# Substitutions in a minibinder against a Paenibacillus hemerythrin-like domain-containing protein

The target is a hemerythrin-like domain-containing protein from Paenibacillus.

Target sequence: MSTITVERLPYAAMDPGSQLSDALYYLKQQHEFLEADLLELQMLARGIGATGSRDSLKTDLHQLKVRAERFLKFFQQYQQDEQETLFPIVDLYTGDKMGPTAVMKQEYNMAVHNLRLFFQALKEDSQTLDPLCAKRSVSHVLQSCFILLEHMRKEKEWVFPLAEQMLTDIEQFYS

Starting binder sequence: FRVFLRHLKRAQEAIREEMPGADDEEIDEVLEEVVREVREESDEVAGFSDEELMEAARALYRLLR

Predicted structure:
Amino acid sequence: MSTITVERLPYAAMDPGSQLSDALYYLKQQHEFLEADLLELQMLARGIGATGSRDSLKTDLHQLKVRAERFLKFFQQYQQDEQETLFPIVDLYTGDKMGPTAVMKQEYNMAVHNLRLFFQALKEDSQTLDPLCAKRSVSHVLQSCFILLEHMRKEKEWVFPLAEQMLTDIEQFYS
Amino acid sequence: FRVFLRHLKRAQEAIREEMPGADDEEIDEVLEEVVREVREESDEVAGFSDEELMEAARALYRLLR
């Protein structure tokens, strides 16, 4: 899959707001993809153990692992982009560095930690596949999903609208 | 914020005219000067560390070049 992105845009130094507008649009598109992916991950995790078969459990946990690894890879890149481009500017724009962006950084770290606990638990328990250990492992994914769904709601309802207002103000300043 | 944008805009123009091949370290040195100038002109950034202001300066510079 090609990752031709914002870095391939033509030289466009004539309009300072266009690169920020493009970056915000890109982040919003990734947010939509990742939110859908996260909801599917949550549904998969909630369904584990429904059949009661030990063989089905092993297959389901492997599927959950593969999906969680894919999700985490894309989510980490998305969060890095957001934290490097938007959060510092938003904090400066609002004058409130102790605001929601600080909480959101902590939310991200907690969610990644939970996913890594899940991956480690599967690595350690691959031979035994104890149902209680499996349930504990899945709970790490569910906790991460809970944290991230609220995190992504804050992006949609607070971060992105504030970034849009900031873009408007910057465009007026450079006009 | 507007004070910050004013100093950043002057720095962008200076880099473009006087340092057209500037690398990231050279740009950072100019942005450190922007941060210092903003602190001298405005109390609004008093609660931010130099590192936080530099993160914002770098982000704005990249997105507004």

Binding has not been measured; all structures and outcomes described here are computed predictions.

## 1. R2Y

The starting design is the first template. R2, in binder helix 1, rests against target F173. R2Y seems, in the prediction, to leave affinity intact. The tyrosine keeps this contact and adds a hydrogen bond to target D169, which may gain little over bonding to water. The template is unchanged.

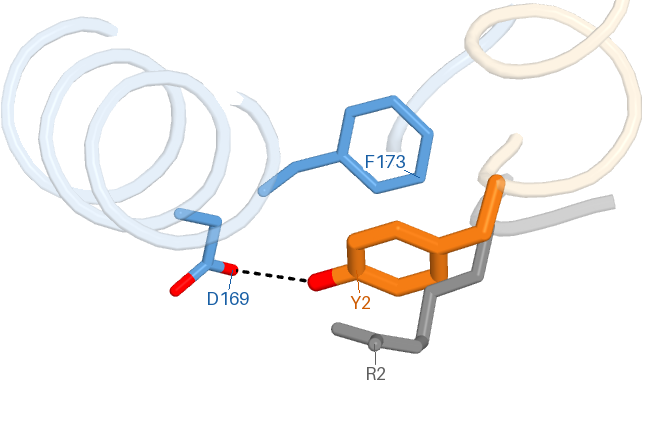
R2Y beside target D169 and F173, with the old side chain gray, the new one orange and target residues blue. Throughout, dashed lines are the polar contacts of just the one model drawn; only those that persist from model to model count as bonds in the text.

## 2. F1M

The binder's N-terminal F1 contacts target I89, L92, Y93, M166 and I170. With F1M included, the binder is expected to track the template closely. Methionine retains only Y93 and I170, while binder L63 gains a backbone hydrogen bond with target L20. A flexible nonpolar chain apparently suffices here, but F1 stays.

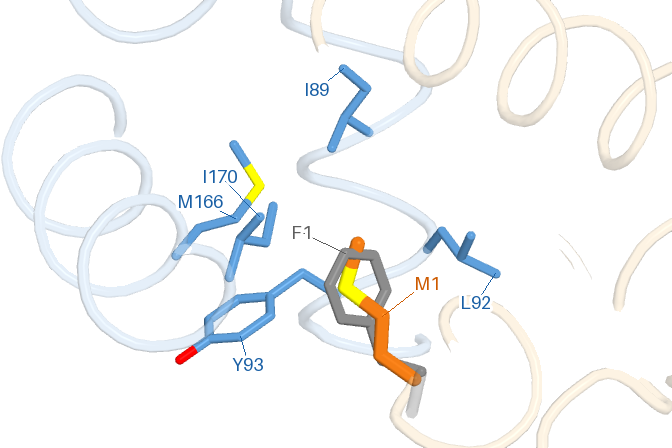
F1M with target I89, L92, Y93, M166 and I170.

## 3. L5F

L5, in binder helix 1, lies against target I170 and F173. In predicted binding, L5F makes the binder inferior to the template. The ring also reaches target Y174, but binder Q12 loses its hydrogen bond to that tyrosine and binder L64 loses I170. The extra bulk probably displaces its neighbors, and L5 is kept.

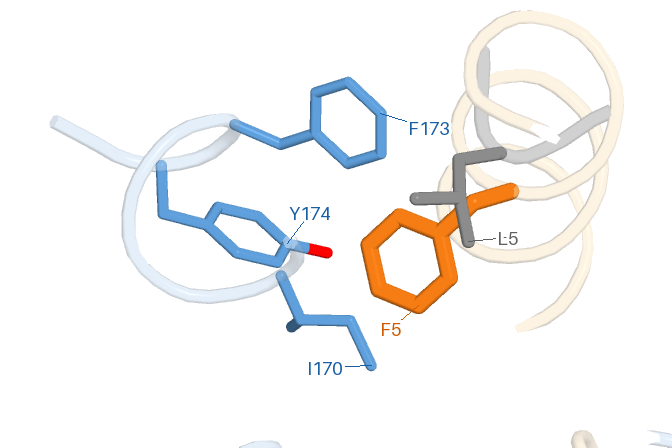
L5F with target I170, F173 and Y174.

## 4. F1W and F48Y

Binder F1 covers the patch around target Y93, and F48, in the loop before helix 3, touches target D91, L92, G95 and K97. Together, F1W and F48Y decrease predicted affinity. The variant cannot be placed reliably on the target. Either enlarged ring might fit poorly, but their effects cannot be separated, and neither is retained.

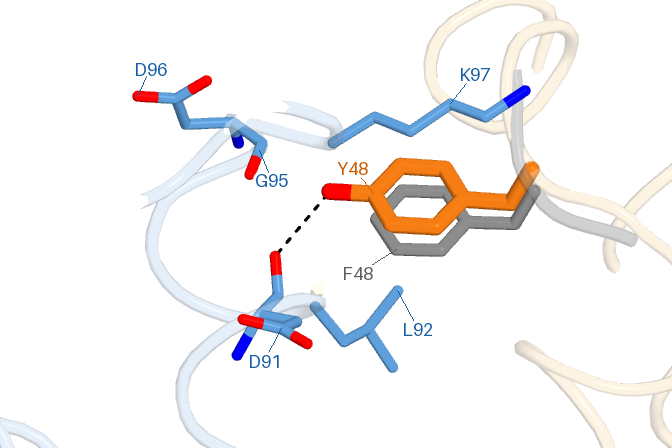
F48Y with target D91, L92, G95, D96 and K97.

## 5. F48R

Here binder F48, which spans target D91, L92, G95 and K97, is replaced alone. The F48R variant is predicted to bind about as well as the template. Arginine touches D91 and hydrogen-bonds to its backbone, while binder E52 loses its salt bridge to K97. The gains and losses plausibly cancel, and F48 remains.

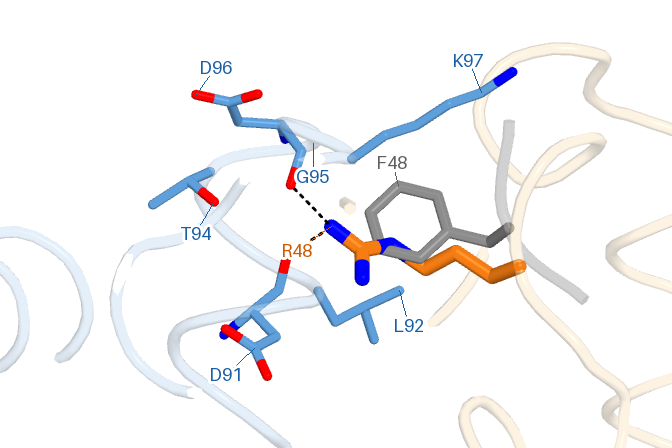
F48R with target D91, L92, T94, G95, D96 and K97.

## 6. L60N

L60, in binder helix 3, contacts target I89. L60N appears to diminish predicted affinity greatly. No dependable binding arrangement emerges. A polar amide is probably ill suited to this hydrophobic spot and may also weaken the helix, so L60 stays.

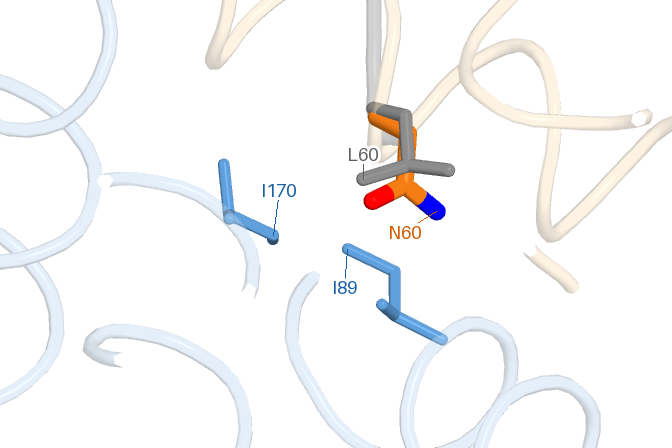
L60N, laid onto the template's pose, with target I89 and I170.

## 7. F1I

Binder F1 reaches target I89, L92, Y93, M166 and I170. With F1I included, the binder is expected to underperform the template. Isoleucine touches only Y93. Being shorter and β-branched, it likely cannot reach I170 as phenylalanine and methionine do. The substitution is dropped.

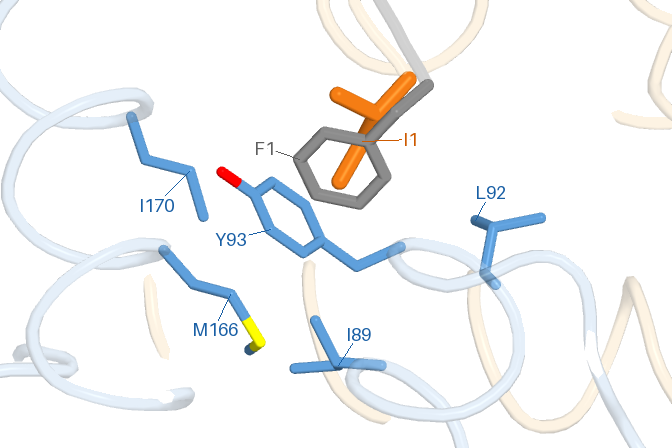
F1I with target I89, L92, Y93, M166 and I170.

## 8. S49T and E55G

Binder loop residue S49 has no persistent target contact, and E55, in helix 3, leans on target P88. In modelled binding, S49T and E55G put the binder on par with the template. T49 grazes target K97, and G55 is only marginally in contact with P88. The glutamate may contribute little, although the threonine could mask a loss. Neither is carried forward.

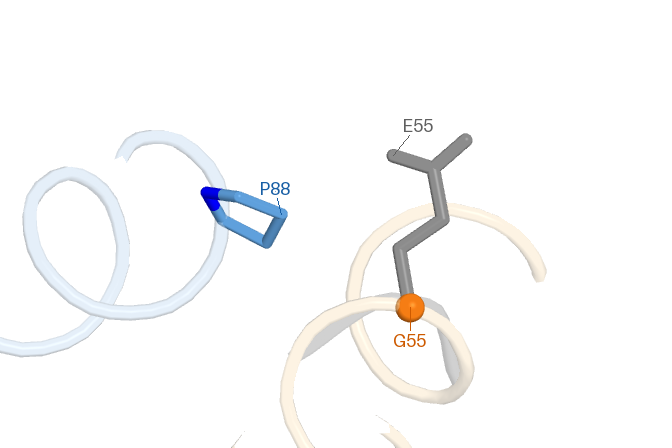
E55G beside target P88.

## 9. V35I and E55R

V35, in binder helix 2, makes no lasting target contact, while binder E55 meets target P88. The V35I and E55R pair increases predicted affinity. I35 stays off the interface and R55 keeps P88; binder E52 adds side-chain packing with target K97, and binder F1 loses target I89. Arginine may suit the acidic surroundings of target E84 and D91, or isoleucine may firm up the binder's fold, but neither substitution is isolated. This variant becomes the template.

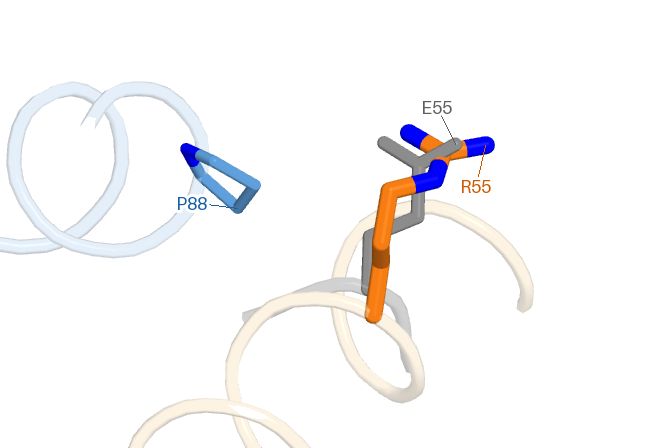
E55R beside target P88.

## 10. L64F

L64, near the binder's C-terminus, contacts target P16, I170 and Y174. The L64F variant is predicted to bind less well than the template. Phenylalanine keeps P16 and I170 but misses Y174, and binder L5 loses I170. The rigid ring probably fits this shared patch less well than leucine, which is kept.

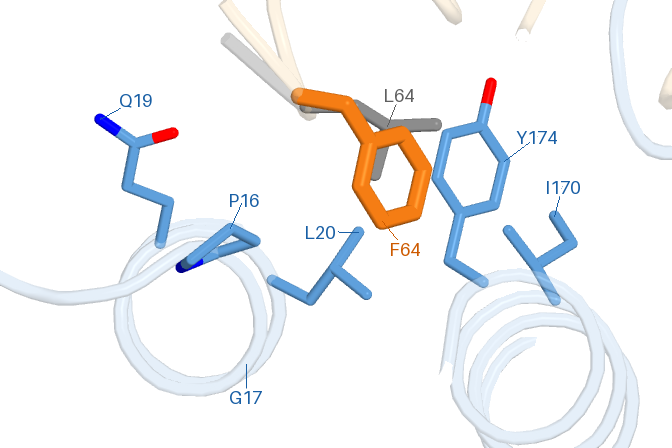
L64F with target P16, G17, Q19, L20, I170 and Y174.

## 11. F1Y and R55M

In the template, binder F1 touches target L92, Y93 and I170, and binder R55 touches target P88. F1Y with R55M seems to diminish computed affinity sharply. M55 keeps P88, but Y1 and binder L5 both lose I170. Poorer coverage of I170 and removal of the positive charge are both possible causes. The template stands.

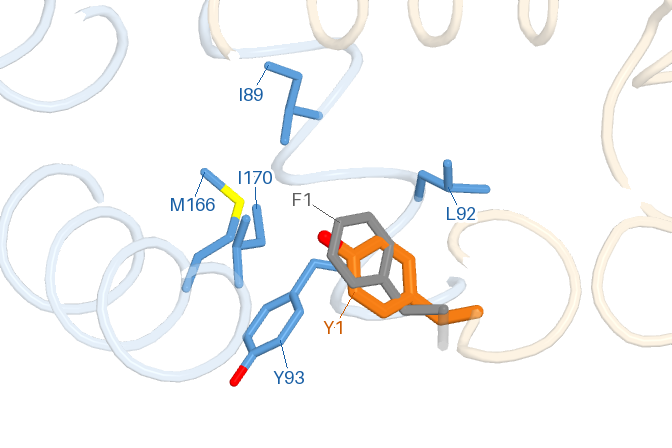
F1Y with target I89, L92, Y93, M166 and I170.

## 12. L64A and R65H

Binder L64 contacts target P16, I170 and Y174, and the terminal R65 makes a backbone hydrogen bond to target Q19. With L64A and R65H included, the binder is expected to fall short of the template. A64 reaches only P16, H65 has no stable contact, and binder L5 again loses I170. Alanine is probably too small for the patch, though R65H may share the cost. Both are discarded.

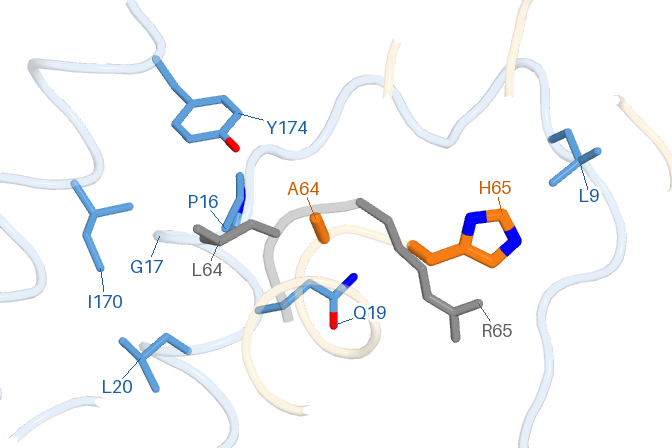
L64A and R65H with target P16, Q19, L20, I170 and Y174.

## 13. L5F

Binder L5 still contacts target I170 and F173 in the template carrying V35I and E55R. In predicted binding, L5F makes the binder far inferior to this template. The complex has no trustworthy arrangement. Together with step 3, this suggests that the position lacks room for a ring, and L5 stays.

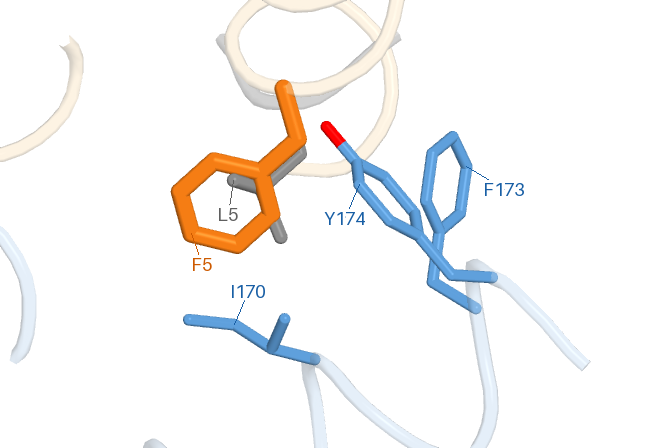
L5F with target I170, F173 and Y174.

## 14. L63I

L63, at the end of binder helix 3, rests on target L20. L63I decreases predicted affinity. Isoleucine adds target Q19 and T85, and binder F1 regains target I89, but binder L5 and L64 both lose target I170. The β-branch may shift the helix end, trading a valuable hydrophobic contact for weaker ones. L63 is retained.

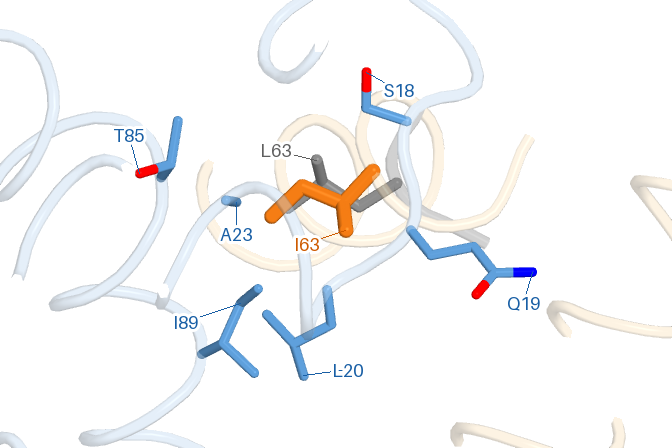
L63I with target Q19, L20, T85 and I89.

## 15. L8F

L8, in binder helix 1, has no consistent target contact. The L8F variant is predicted to bind better than the template. The ring only brushes target Y174, but binder Q12 now lies against that tyrosine. Such small changes do not fully explain the gain; the ring may help position helix 1. L8F joins the template.

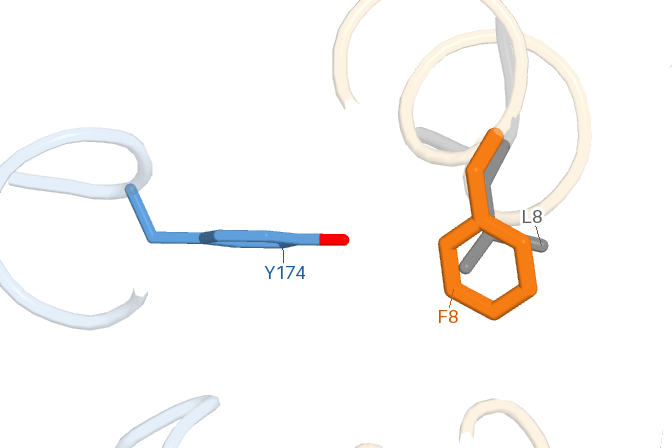
L8F beside target Y174.

## 16. F48L and A56Q

Binder F48 touches target D91, L92, G95 and K97, and A56, in helix 3, sits against target P88 and L92. F48L with A56Q appears to diminish predicted affinity severely. L48 keeps only K97, while Q56 retains both partners. Binder G47 loses its backbone hydrogen bond to K97, and binder R55 comes close to the like-charged target K105. A loosened loop, glutamine crowding a tight spot, or both could be responsible. Neither substitution is kept.

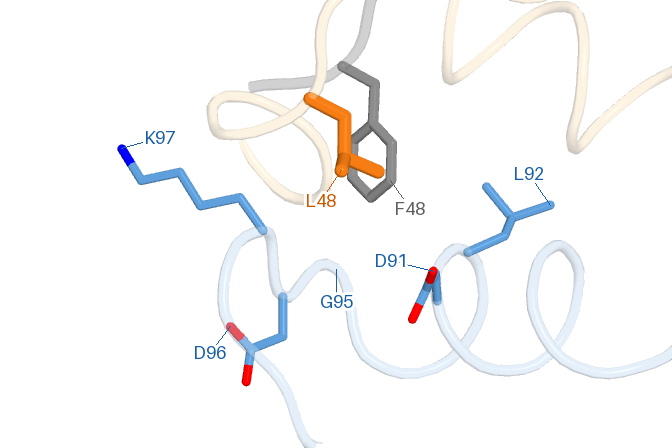
F48L with target D91, L92, G95, D96 and K97.

## 17. A59I

A59, in binder helix 3, contacts target T85 and I89. With A59I included, the binder is expected to outbind the template. Isoleucine extends to target E84 and P88 as well. Binder R55 gains a hydrogen bond to the backbone of target Q83, and binder R2 and L63 pick up target F173 and Q19, respectively, although binder A56 loses target L92. The larger nonpolar side chain likely fills space that alanine leaves empty. A59I is adopted.

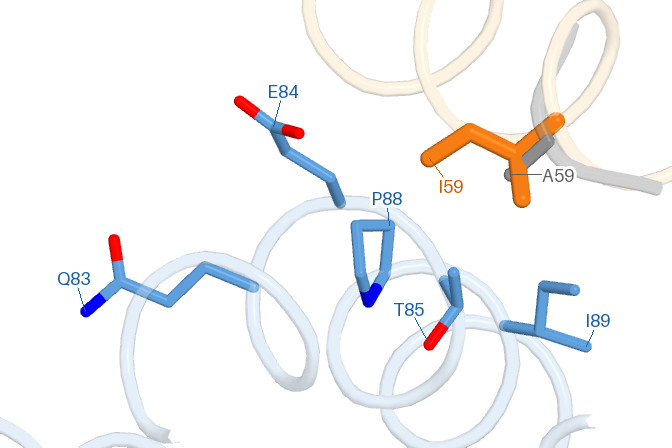
A59I with target Q83, E84, T85, P88 and I89.

## Final design and target preferences

The best design carries L8F, V35I, E55R and A59I. It is predicted to bind far better than the starting design, with a confidently modelled interface.

Final binder sequence: FRVFLRHFKRAQEAIREEMPGADDEEIDEVLEEVIREVREESDEVAGFSDEELMRAARILYRLLR

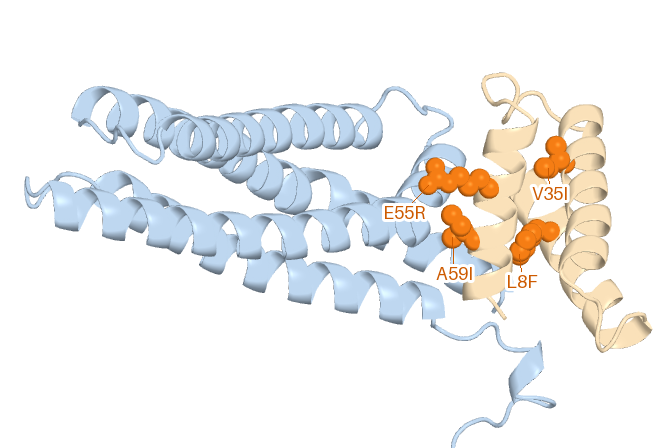
The final complex, with the target pale blue, the binder pale orange and side chains that differ from the start as orange spheres.

The predictions favor close nonpolar coverage of two target patches. Around target I170, F173 and Y174, they prefer phenylalanine or methionine at binder position 1 and leucine at 5 and 64, with F8 and Q12 at the edge. Along target E84, T85, P88 and I89, they prefer isoleucine at binder position 59 and leucine at 60, with L63 reaching toward target L20.

The rim accepts more varied side chains. Binder position 2 takes arginine or tyrosine, and position 48 takes phenylalanine or arginine, near where binder G47 and E52 hold target K97. Arginine at binder position 55 is favored, though its benefit appears only together with I35.

The predictions disfavor phenylalanine at binder positions 5 and 64, isoleucine at 1 and 63, and asparagine at 60. Added contacts do not guarantee a gain, and loss of contact with target I170 repeatedly accompanies weaker predicted binding.